# Reading a nanobody interface through its mutations

The target was a GyrI-like domain-containing protein.

Target sequence: MKAEFQISDPVRVHLKDTPVMFMRASADSSEAIQQAWARFEAAVGLKGRRFFGSFDNSSREYRVCTELKEADDPRSLGCEAGTLPGGAYLRARLQGEPPAVYDQIPAAVGELLKRSVSDESRPTIEFYRSRNVIDVLLPIS

Starting nanobody, numbered sequentially rather than by an antibody scheme: QVQLVETGGGLVQPGGSLRLSCTASGFSFFYFTTTWYRQAPGKQRELVAVIKGRSLETNYTDSVRGRFTISRDNTKNMVYLQMNSLKPEDTAVYYCNVKELDSWGQGTQVTVSS

In silico complex, binder last:
């Protein structure tokens, strides 16, 4: 019986291009991703920010991202500037307690891929809406 | 569509080595748990090795532990099974599987015979 998290039925959504600043994960491992998040959060601070993970299927690169604010200077924070691309996405919403909810991201991506072919020119996005809610977004045509 | 293709099987002497590859199209292994299974003639399919998606945690069935190594290369979008110290009882068709997609390859034959 699964009682510790929920995955919503996928919903088609349309996103606008989102300006971000970001850091890259240095290695293909869970530890490298966790270290990238720790460095990024320390550099940009948590207050007043929404965070995204993105995985670019073509470059095979993971990025830790936050929405770029007017006063931000990415270079002074050790970050790069970029854009999370807008367009059509298929969304699954995970609800549950961290850290266990993070372990469900793969299942959410799997459910989305069972429903639709990914647009591999855009990234899969993990939108950390709140402590307990993650939107997993698969780019679609 | 999503697809998996196994390669690298062949005929090898006992004590030899082979490296199996699993390639994916339509998705990246980055998120997903990949499992190698094998099926010998007249036997049920059995789990051989697992590599978890983002955690990269691995596990093995007892009969291959210490001889086989599962690994993943995200840059090339490939999962491997390095098989060392091969024994006749390792003879089987080997399949890669992605758990979250319930996706399977066609299999690759490994034959260990003198």
């Amino acid at each position: 019986m699964k009682a510790e998290f929920q995955i919503s039925d996928p919903v088609r959504v349309h996103l606008k291009d989102t300006p971000v600043m970001f850091m890259r994960a240095s290695a293909d491992s869970s530890e490298a991703i966790q270290q990238a998040w720790a460095r990024f959060e320390a550099a940009v601070g948590l207050k007043g920010r929404r965070f995204f993970g993105s995985f670019d299927n073509s470059s095979r690169e993971y990025r830790v991202c936050t929405e770029l604010k007017e006063a931000d200077d990415p270079r002074s924070l050790g970050c790069e500037a970029g854009t999370l691309p807008g367009g059509a996405y298929l969304r699954a919403r995970l609800q549950g307690e961290p850290p266990a909810v993070y372990d469900q991201i793969p299942a959410a991506v799997g459910e989305l891929l069972k429903r639709s072919v990914s647009d591999e020119s855009r990234p899969t996005i993990e939108f950390y809406r709140s402590r307990n809610v993650i939107d997993v977004l698969l780019p679609i045509s | 569509q999503v697809q998996l293709v196994e390669t690298g099987g062949g005929l090898v002497q006992p004590g030899g080595s082979l490296r199996l590859s699993c390639t994916a199209s339509g998705f990246s292994f980055f998120y997903f748990t990949t499992t190698w299974y094998r099926q010998a003639p007249g036997k049920q399919r059995e789990l051989v090795a697992v590599i978890k998606g983002r955690s990269l945690e691995t596990n093995y069935t007892d009969s291959v532990r210490g001889r086989f190594t599962i690994s993943r290369d995200n840059t090339k979008n490939m999962v491997y099974l390095q098989m060392n110290s091969l024994k006749p009882e390792d003879t089987a068709v080997y399949y890669c599987n992605v758990k979250e997609l319930d996706s399977w390859g066609q299999g690759t034959q490994v034959t260990v015979s003198s």

All structures and binding effects described here came from computation, not measurement.

## 1. R54Y+L56I+L101Y

In the binder's CDR2, Arg54 formed a salt bridge with target Glu126 and a backbone hydrogen bond with Ser30, while Leu56 lay against target Ser29. In CDR3, Leu101 contacted target Gly110 and Leu113. Once R54Y+L56I+L101Y was made, the predicted interaction was severely undermined, and the starting design remained the parent.

Tyr54 reached target Ile105 and Pro106 and hydrogen-bonded to Glu126 and Tyr128. Ile56 spanned target Asp28 to Ser30, and Tyr101 met target Leu113 and Lys114. Losing the salt bridges to Glu126 and between binder Arg72 and target Asp28 may have mattered, but so may the larger residue at 101.

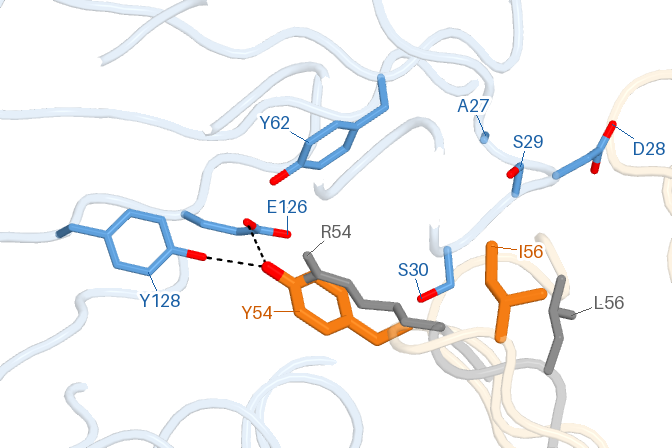
R54Y+L56I near target Asp28, Ser29, Ser30, Glu126 and Tyr128, with old side chains gray, new ones orange and target residues blue. Only one of the repeated predictions is pictured each time, with dashes for its possible hydrogen bonds; the text goes by what most predictions agree on, which may be fewer bonds.

## 2. F30L

Phe30 in CDR1 nestled against target Ile33, Phe55 and Tyr62. If it became leucine, binding was expected to be much poorer.

The candidate could not be placed reliably on the target. Leucine is hydrophobic but smaller and not flat, which suggested that this partly aromatic patch needed the shape of a ring.

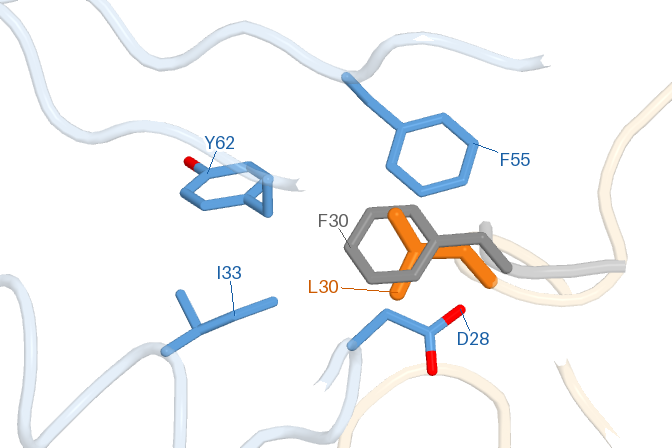
F30L with target Asp28, Ile33, Phe55 and Tyr62.

## 3. S55G

Ser55 in CDR2 only grazed target Ser30. For the S55G candidate, the modelled interface bound about as well as the parent's, and the mutation was not kept.

Gly55 took over the backbone hydrogen bond to target Ser30 from binder Arg54, and binder Leu56 gained contact with target Asp28. The serine side chain apparently contributed little.

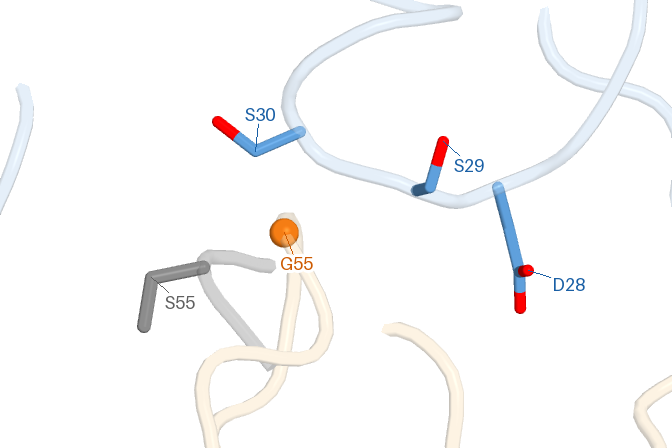
S55G beside target Asp28, Ser29 and Ser30.

## 4. G26L

Gly26 in CDR1 made only glancing contact with target Leu113 and Glu120. In predicted binding, the G26L candidate fell far short of the parent.

Leu26 merely brushed target Glu120. Elsewhere, binder Arg54 lost its backbone bond to target Ser30, and binder Arg72 and Asn74 lost their polar links to target Asp28. Glycine may have permitted a loop conformation that leucine could not adopt.

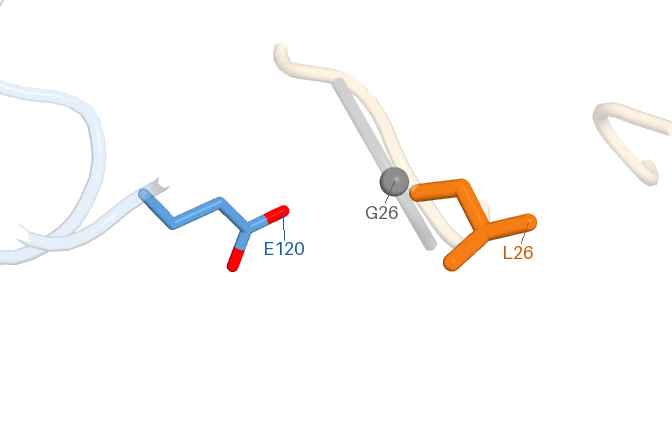
G26L with target Glu120.

## 5. F30Y

This mutation added a hydroxyl to binder Phe30, whose ring contacted target Ile33, Phe55 and Tyr62. With F30Y in place, the binder was predicted to bind worse.

Tyr30 kept those neighbours and also touched target Asp28, but gained no hydrogen bond. A polar group without a partner plausibly carried a desolvation cost.

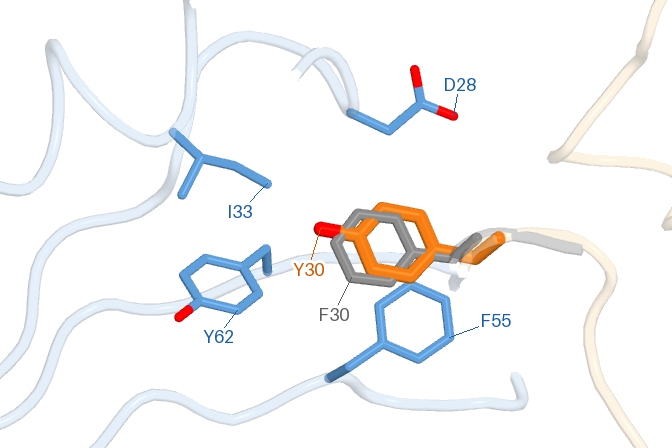
F30Y among target Asp28, Ile33, Phe55 and Tyr62.

## 6. L101Y

Binder Leu101 rested on a target helix at Gly110 and Leu113. Once L101Y was made alone, the computed interaction was greatly weakened.

No dependable binding geometry emerged. Tyrosine was probably too bulky for this helix surface, and it could have accounted for much of the loss in candidate 1.

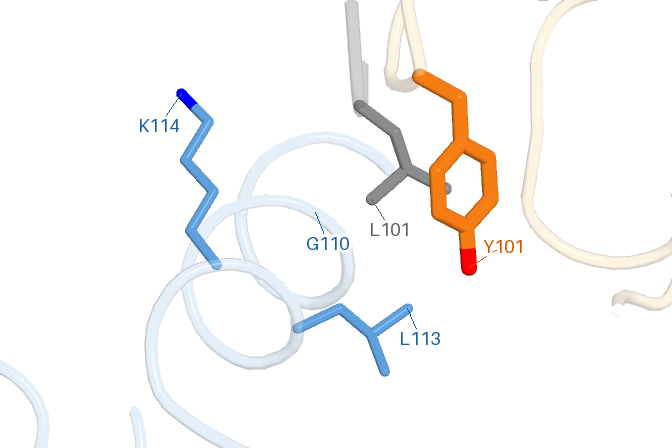
L101Y with target Gly110, Leu113 and Lys114.

## 7. S28F

Ser28 in CDR1 sat against target Phe55. If phenylalanine replaced it, binding was predicted to be far poorer.

Phe28 retained that contact and reached target Asn57, Arg60 and Glu120. These added neighbours were polar or charged, and likely poor company for a large hydrophobic ring.

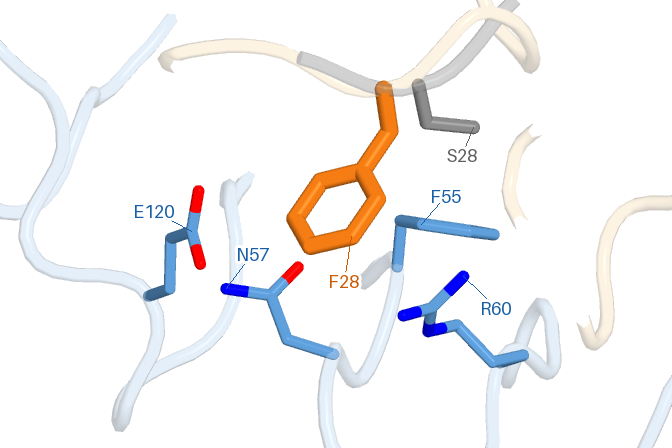
S28F near target Phe55, Asn57, Arg60 and Glu120.

## 8. S55Q+L56G+E100Y

Binder Ser55 skimmed target Ser30, binder Leu56 contacted target Ser29, and Glu100 in CDR3 lay on target Pro106. For the S55Q+L56G+E100Y candidate, the modelled interface bound worse.

Gln55 made only marginal contacts and Gly56 no consistent ones, while Tyr100 covered target Pro106 and Ala107. Hydrogen bonds to target Asn57 and Tyr62 appeared, but the salt bridge to Asp28 and the backbone bond to Ser30 vanished. A looser hold on that stretch may have outweighed the gains, though no single mutation could be blamed.

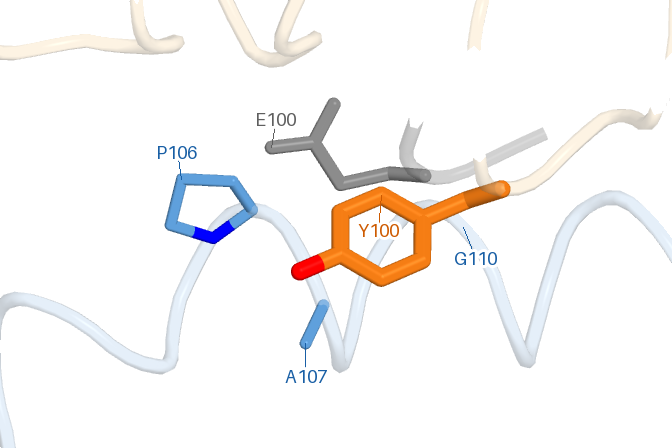
E100Y with target Pro106, Ala107 and Gly110.

## 9. S55G+L56D+L101I

Binder Ser55 and Leu56 again began beside target Ser30 and Ser29, with Leu101 on target Gly110 and Leu113. The S55G+L56D+L101I candidate outperformed the parent in predicted binding and became the new parent.

Gly55 touched the target lightly, Asp56 stayed on target Ser29, and Ile101 contacted target Gly110. Binder Arg54 gave up its backbone bond to Ser30, but met target Ile105 and hydrogen-bonded to Tyr62 and Tyr128. The altered CDR2 may have seated the arginine better, although the credit belonged to the combination.

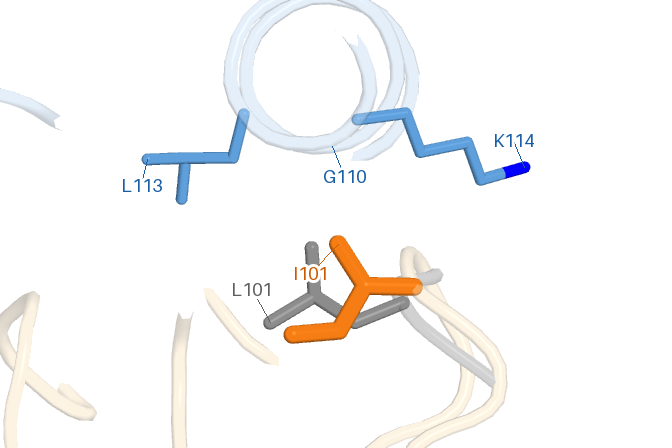
L101I with target Gly110, Leu113 and Lys114.

## 10. F27Y

Phe27 in CDR1 scarcely reached target Leu113 and Glu120. Once F27Y was made, the predicted interaction was strengthened, and the mutation was carried forward.

Tyr27 settled against target Val109, Leu113, Ser118 and Leu138 and hydrogen-bonded to Thr124, while binder Phe32 lost contact with Val109. Unlike the hydroxyl at position 30, this one found a partner, which probably anchored the ring in a largely hydrophobic site.

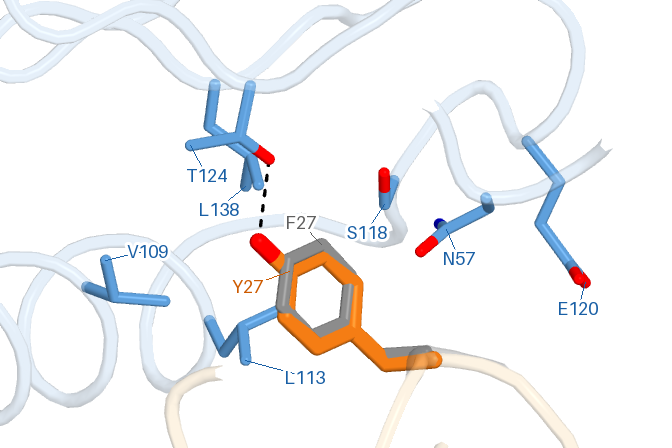
F27Y among target Val109, Leu113, Ser118, Thr124 and Leu138.

## 11. Y27G+F30Y+Y31T

Binder Tyr27 occupied the site just described, and Phe30 contacted target Asp28, Ile33, Phe55 and Tyr62. Binder Tyr31 lay among target Phe55, Ile105, Val109 and Thr124 and hydrogen-bonded to Glu126. If Y27G+F30Y+Y31T was made, binding was expected to be much poorer.

The nanobody shifted on the target. Gly27 only grazed target Glu120, Tyr30 lay against target Phe55, Pro106 and Val109, and Thr31 touched target Phe55 and hydrogen-bonded to Asn57. Removing the rings at 27 and 31 plausibly cost CDR1 its anchors, though neither change was examined alone.

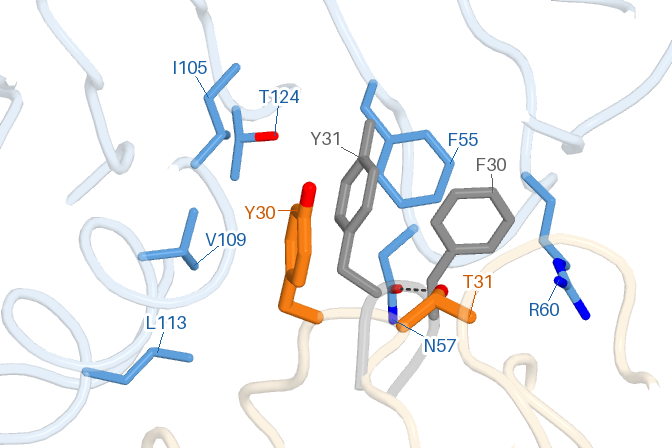
F30Y+Y31T, with the old binder laid onto the new pose, near target Phe55, Asn57, Ile105, Val109 and Thr124.

## 12. F32L

In the parent, Phe32 of CDR1 leaned on target Leu113. For the F32L candidate, the modelled interface bound better, and this design became the parent.

Leu32 hardly touched Leu113, but binder Arg54 gained contact with target Pro106, and binder Glu100 with target Gly110. The smaller side chain may have let its neighbours settle closer to the helix.

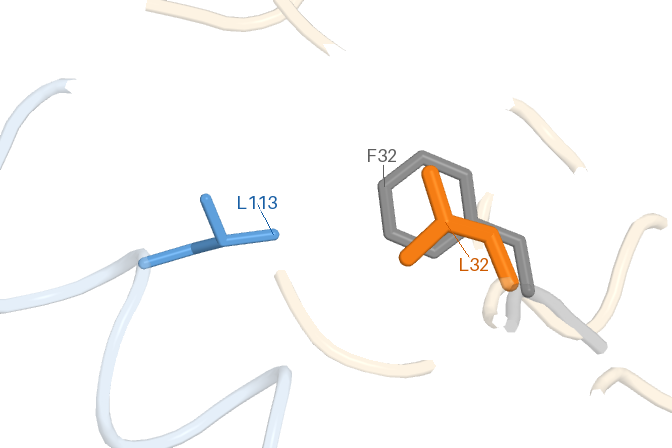
F32L beside target Leu113.

## 13. I101F

Binder Ile101 now contacted target Gly110 and Leu113. The I101F candidate's predicted binding underperformed the parent's.

Phe101 kept target Leu113 but exchanged Gly110 for Lys114, as tyrosine had in candidate 1. An aromatic ring seemed to fit the surface over the glycine less well than an aliphatic side chain.

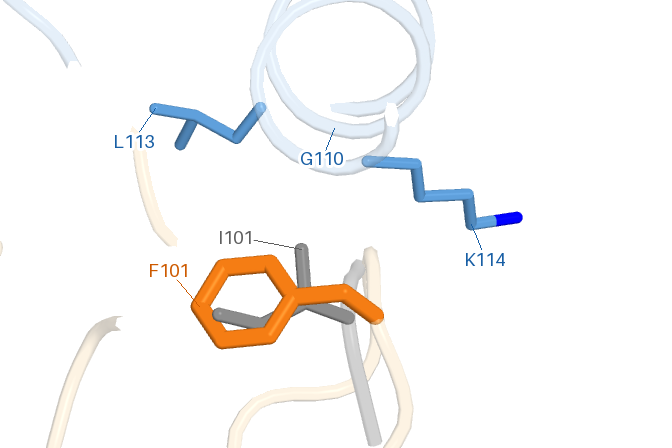
I101F with target Gly110, Leu113 and Lys114.

## 14. S28F+Y31I+R54N

Binder Ser28 and Tyr31 both touched target Phe55, and Tyr31 hydrogen-bonded to target Glu126. Binder Arg54 paired with the same glutamate and hydrogen-bonded to target Tyr62 and Tyr128. With S28F+Y31I+R54N in place, the binder was predicted to bind far worse.

The complex was too uncertain for contacts to be assigned. S28F had already been damaging alone, and replacing both partners of Glu126 may have added to the harm.

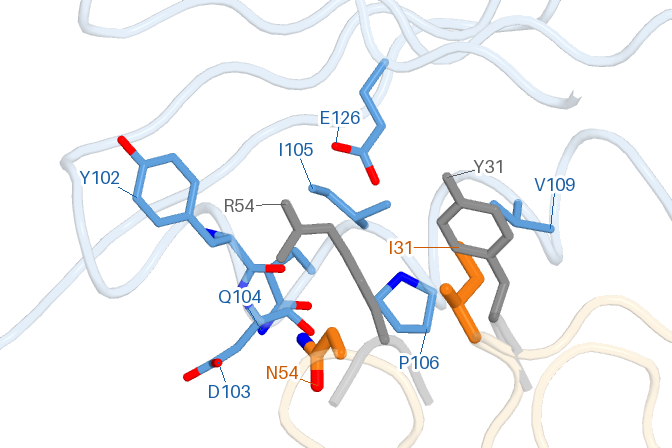
R54N+Y31I, laid onto the parent's pose, near target Ile105, Pro106, Val109 and Glu126.

## 15. L32F+D56V+I101T

Binder Leu32 brushed target Leu113, and Ile101 rested on target Gly110 and Leu113. Binder Asp56 contacted target Ser29 and hydrogen-bonded to the Ser30 backbone. Once L32F+D56V+I101T was made, the computed interaction was sharply undermined.

Phe32 contacted target Val109, Gly110 and Leu113, Val56 had no lasting contact, and Thr101 kept isoleucine's neighbours. Binder Arg54 lost its packing against target Ile105, Pro106 and Glu126. Reversing the favorable F32L probably contributed, but its share could not be separated from the others.

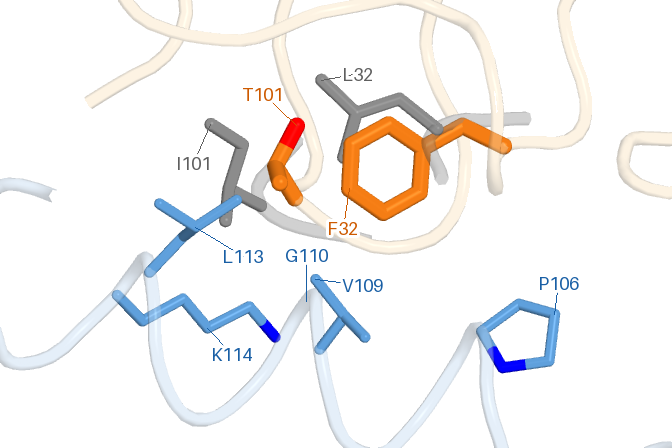
I101T+L32F with target Pro106, Val109, Gly110 and Leu113.

## 16. D56L

Binder Asp56, which touched target Ser29 and bonded to the Ser30 backbone, was returned to leucine. Given this mutation, binding was expected to be comparable, and the parent stayed unchanged.

Leu56 contacted target Asp28 and Ser29. A salt bridge formed between binder Lys52 and target Asp103, while that between binder Arg72 and target Asp28 disappeared. The gains and losses plausibly cancelled.

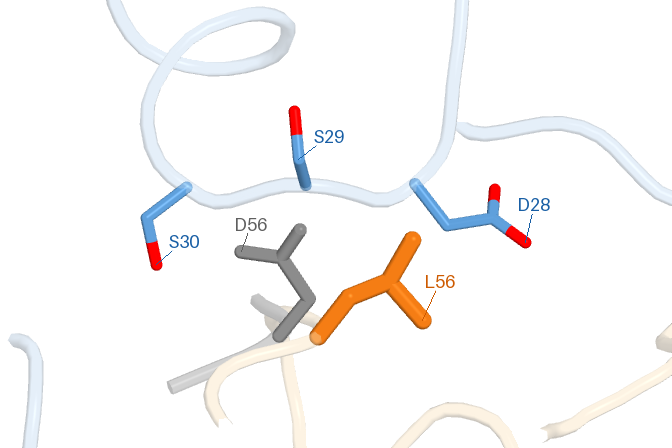
D56L beside target Asp28, Ser29 and Ser30.

## 17. Y27R

Binder Tyr27 contacted target Val109, Leu113, Ser118 and Leu138 and hydrogen-bonded to Thr124. For the Y27R candidate, the modelled interface bound worse.

Arg27 kept target Leu113, hydrogen-bonded to Ser118 and formed a salt bridge with Glu120, but left Val109, Thr124 and Leu138. Binder Ile101 also lost target Gly110. The new charge pair apparently could not repay the loss of a well-seated ring.

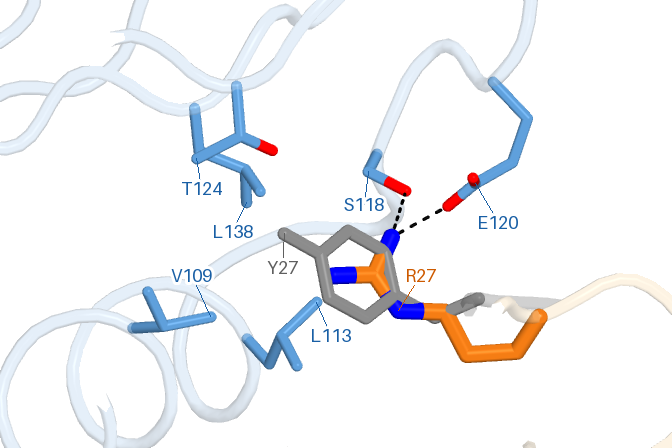
Y27R among target Val109, Leu113, Ser118, Glu120, Thr124 and Leu138.

## What the predictions favored

The best design was candidate 12, which carried F27Y+F32L+S55G+L56D+L101I. It was predicted to bind far better than the starting nanobody, and its interface was modelled with confidence.

Final sequence: QVQLVETGGGLVQPGGSLRLSCTASGYSFFYLTTTWYRQAPGKQRELVAVIKGRGDETNYTDSVRGRFTISRDNTKNMVYLQMNSLKPEDTAVYYCNVKEIDSWGQGTQVTVSS

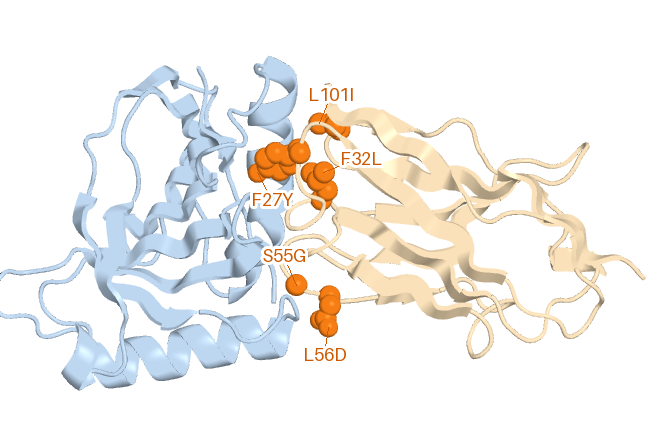
The final complex, with the target pale blue, the binder pale orange and side chains that differ from the start as orange spheres.

The predictions favored an aromatic CDR1: tyrosine at 27 reaching target Thr124, phenylalanine at 30 against target Ile33, Phe55 and Tyr62, and tyrosine at 31 bonded to target Glu126. Arginine at 54 tied together target Glu126, Tyr62 and Tyr128. The case for positions 31 and 54 rested on contacts and combined mutations only.

Around this core, the predictions favored modest size in the binder: glycine at 26, serine at 28, leucine at 32 and an aliphatic residue such as isoleucine at 101. Position 55 tolerated serine or glycine, and 56 aspartate or leucine. Binder Glu100 lay along the target helix, while framework Arg72, Asn74 and Asn77, never mutated, engaged the target at Asp28 and Arg60.

The predictions disfavored bulky residues at 26 and 28, aromatic rings at 101, arginine at 27, and either leucine or tyrosine at 30. Touching more of the target was not enough, since a side chain's shape and polarity also seemed to need to match its site.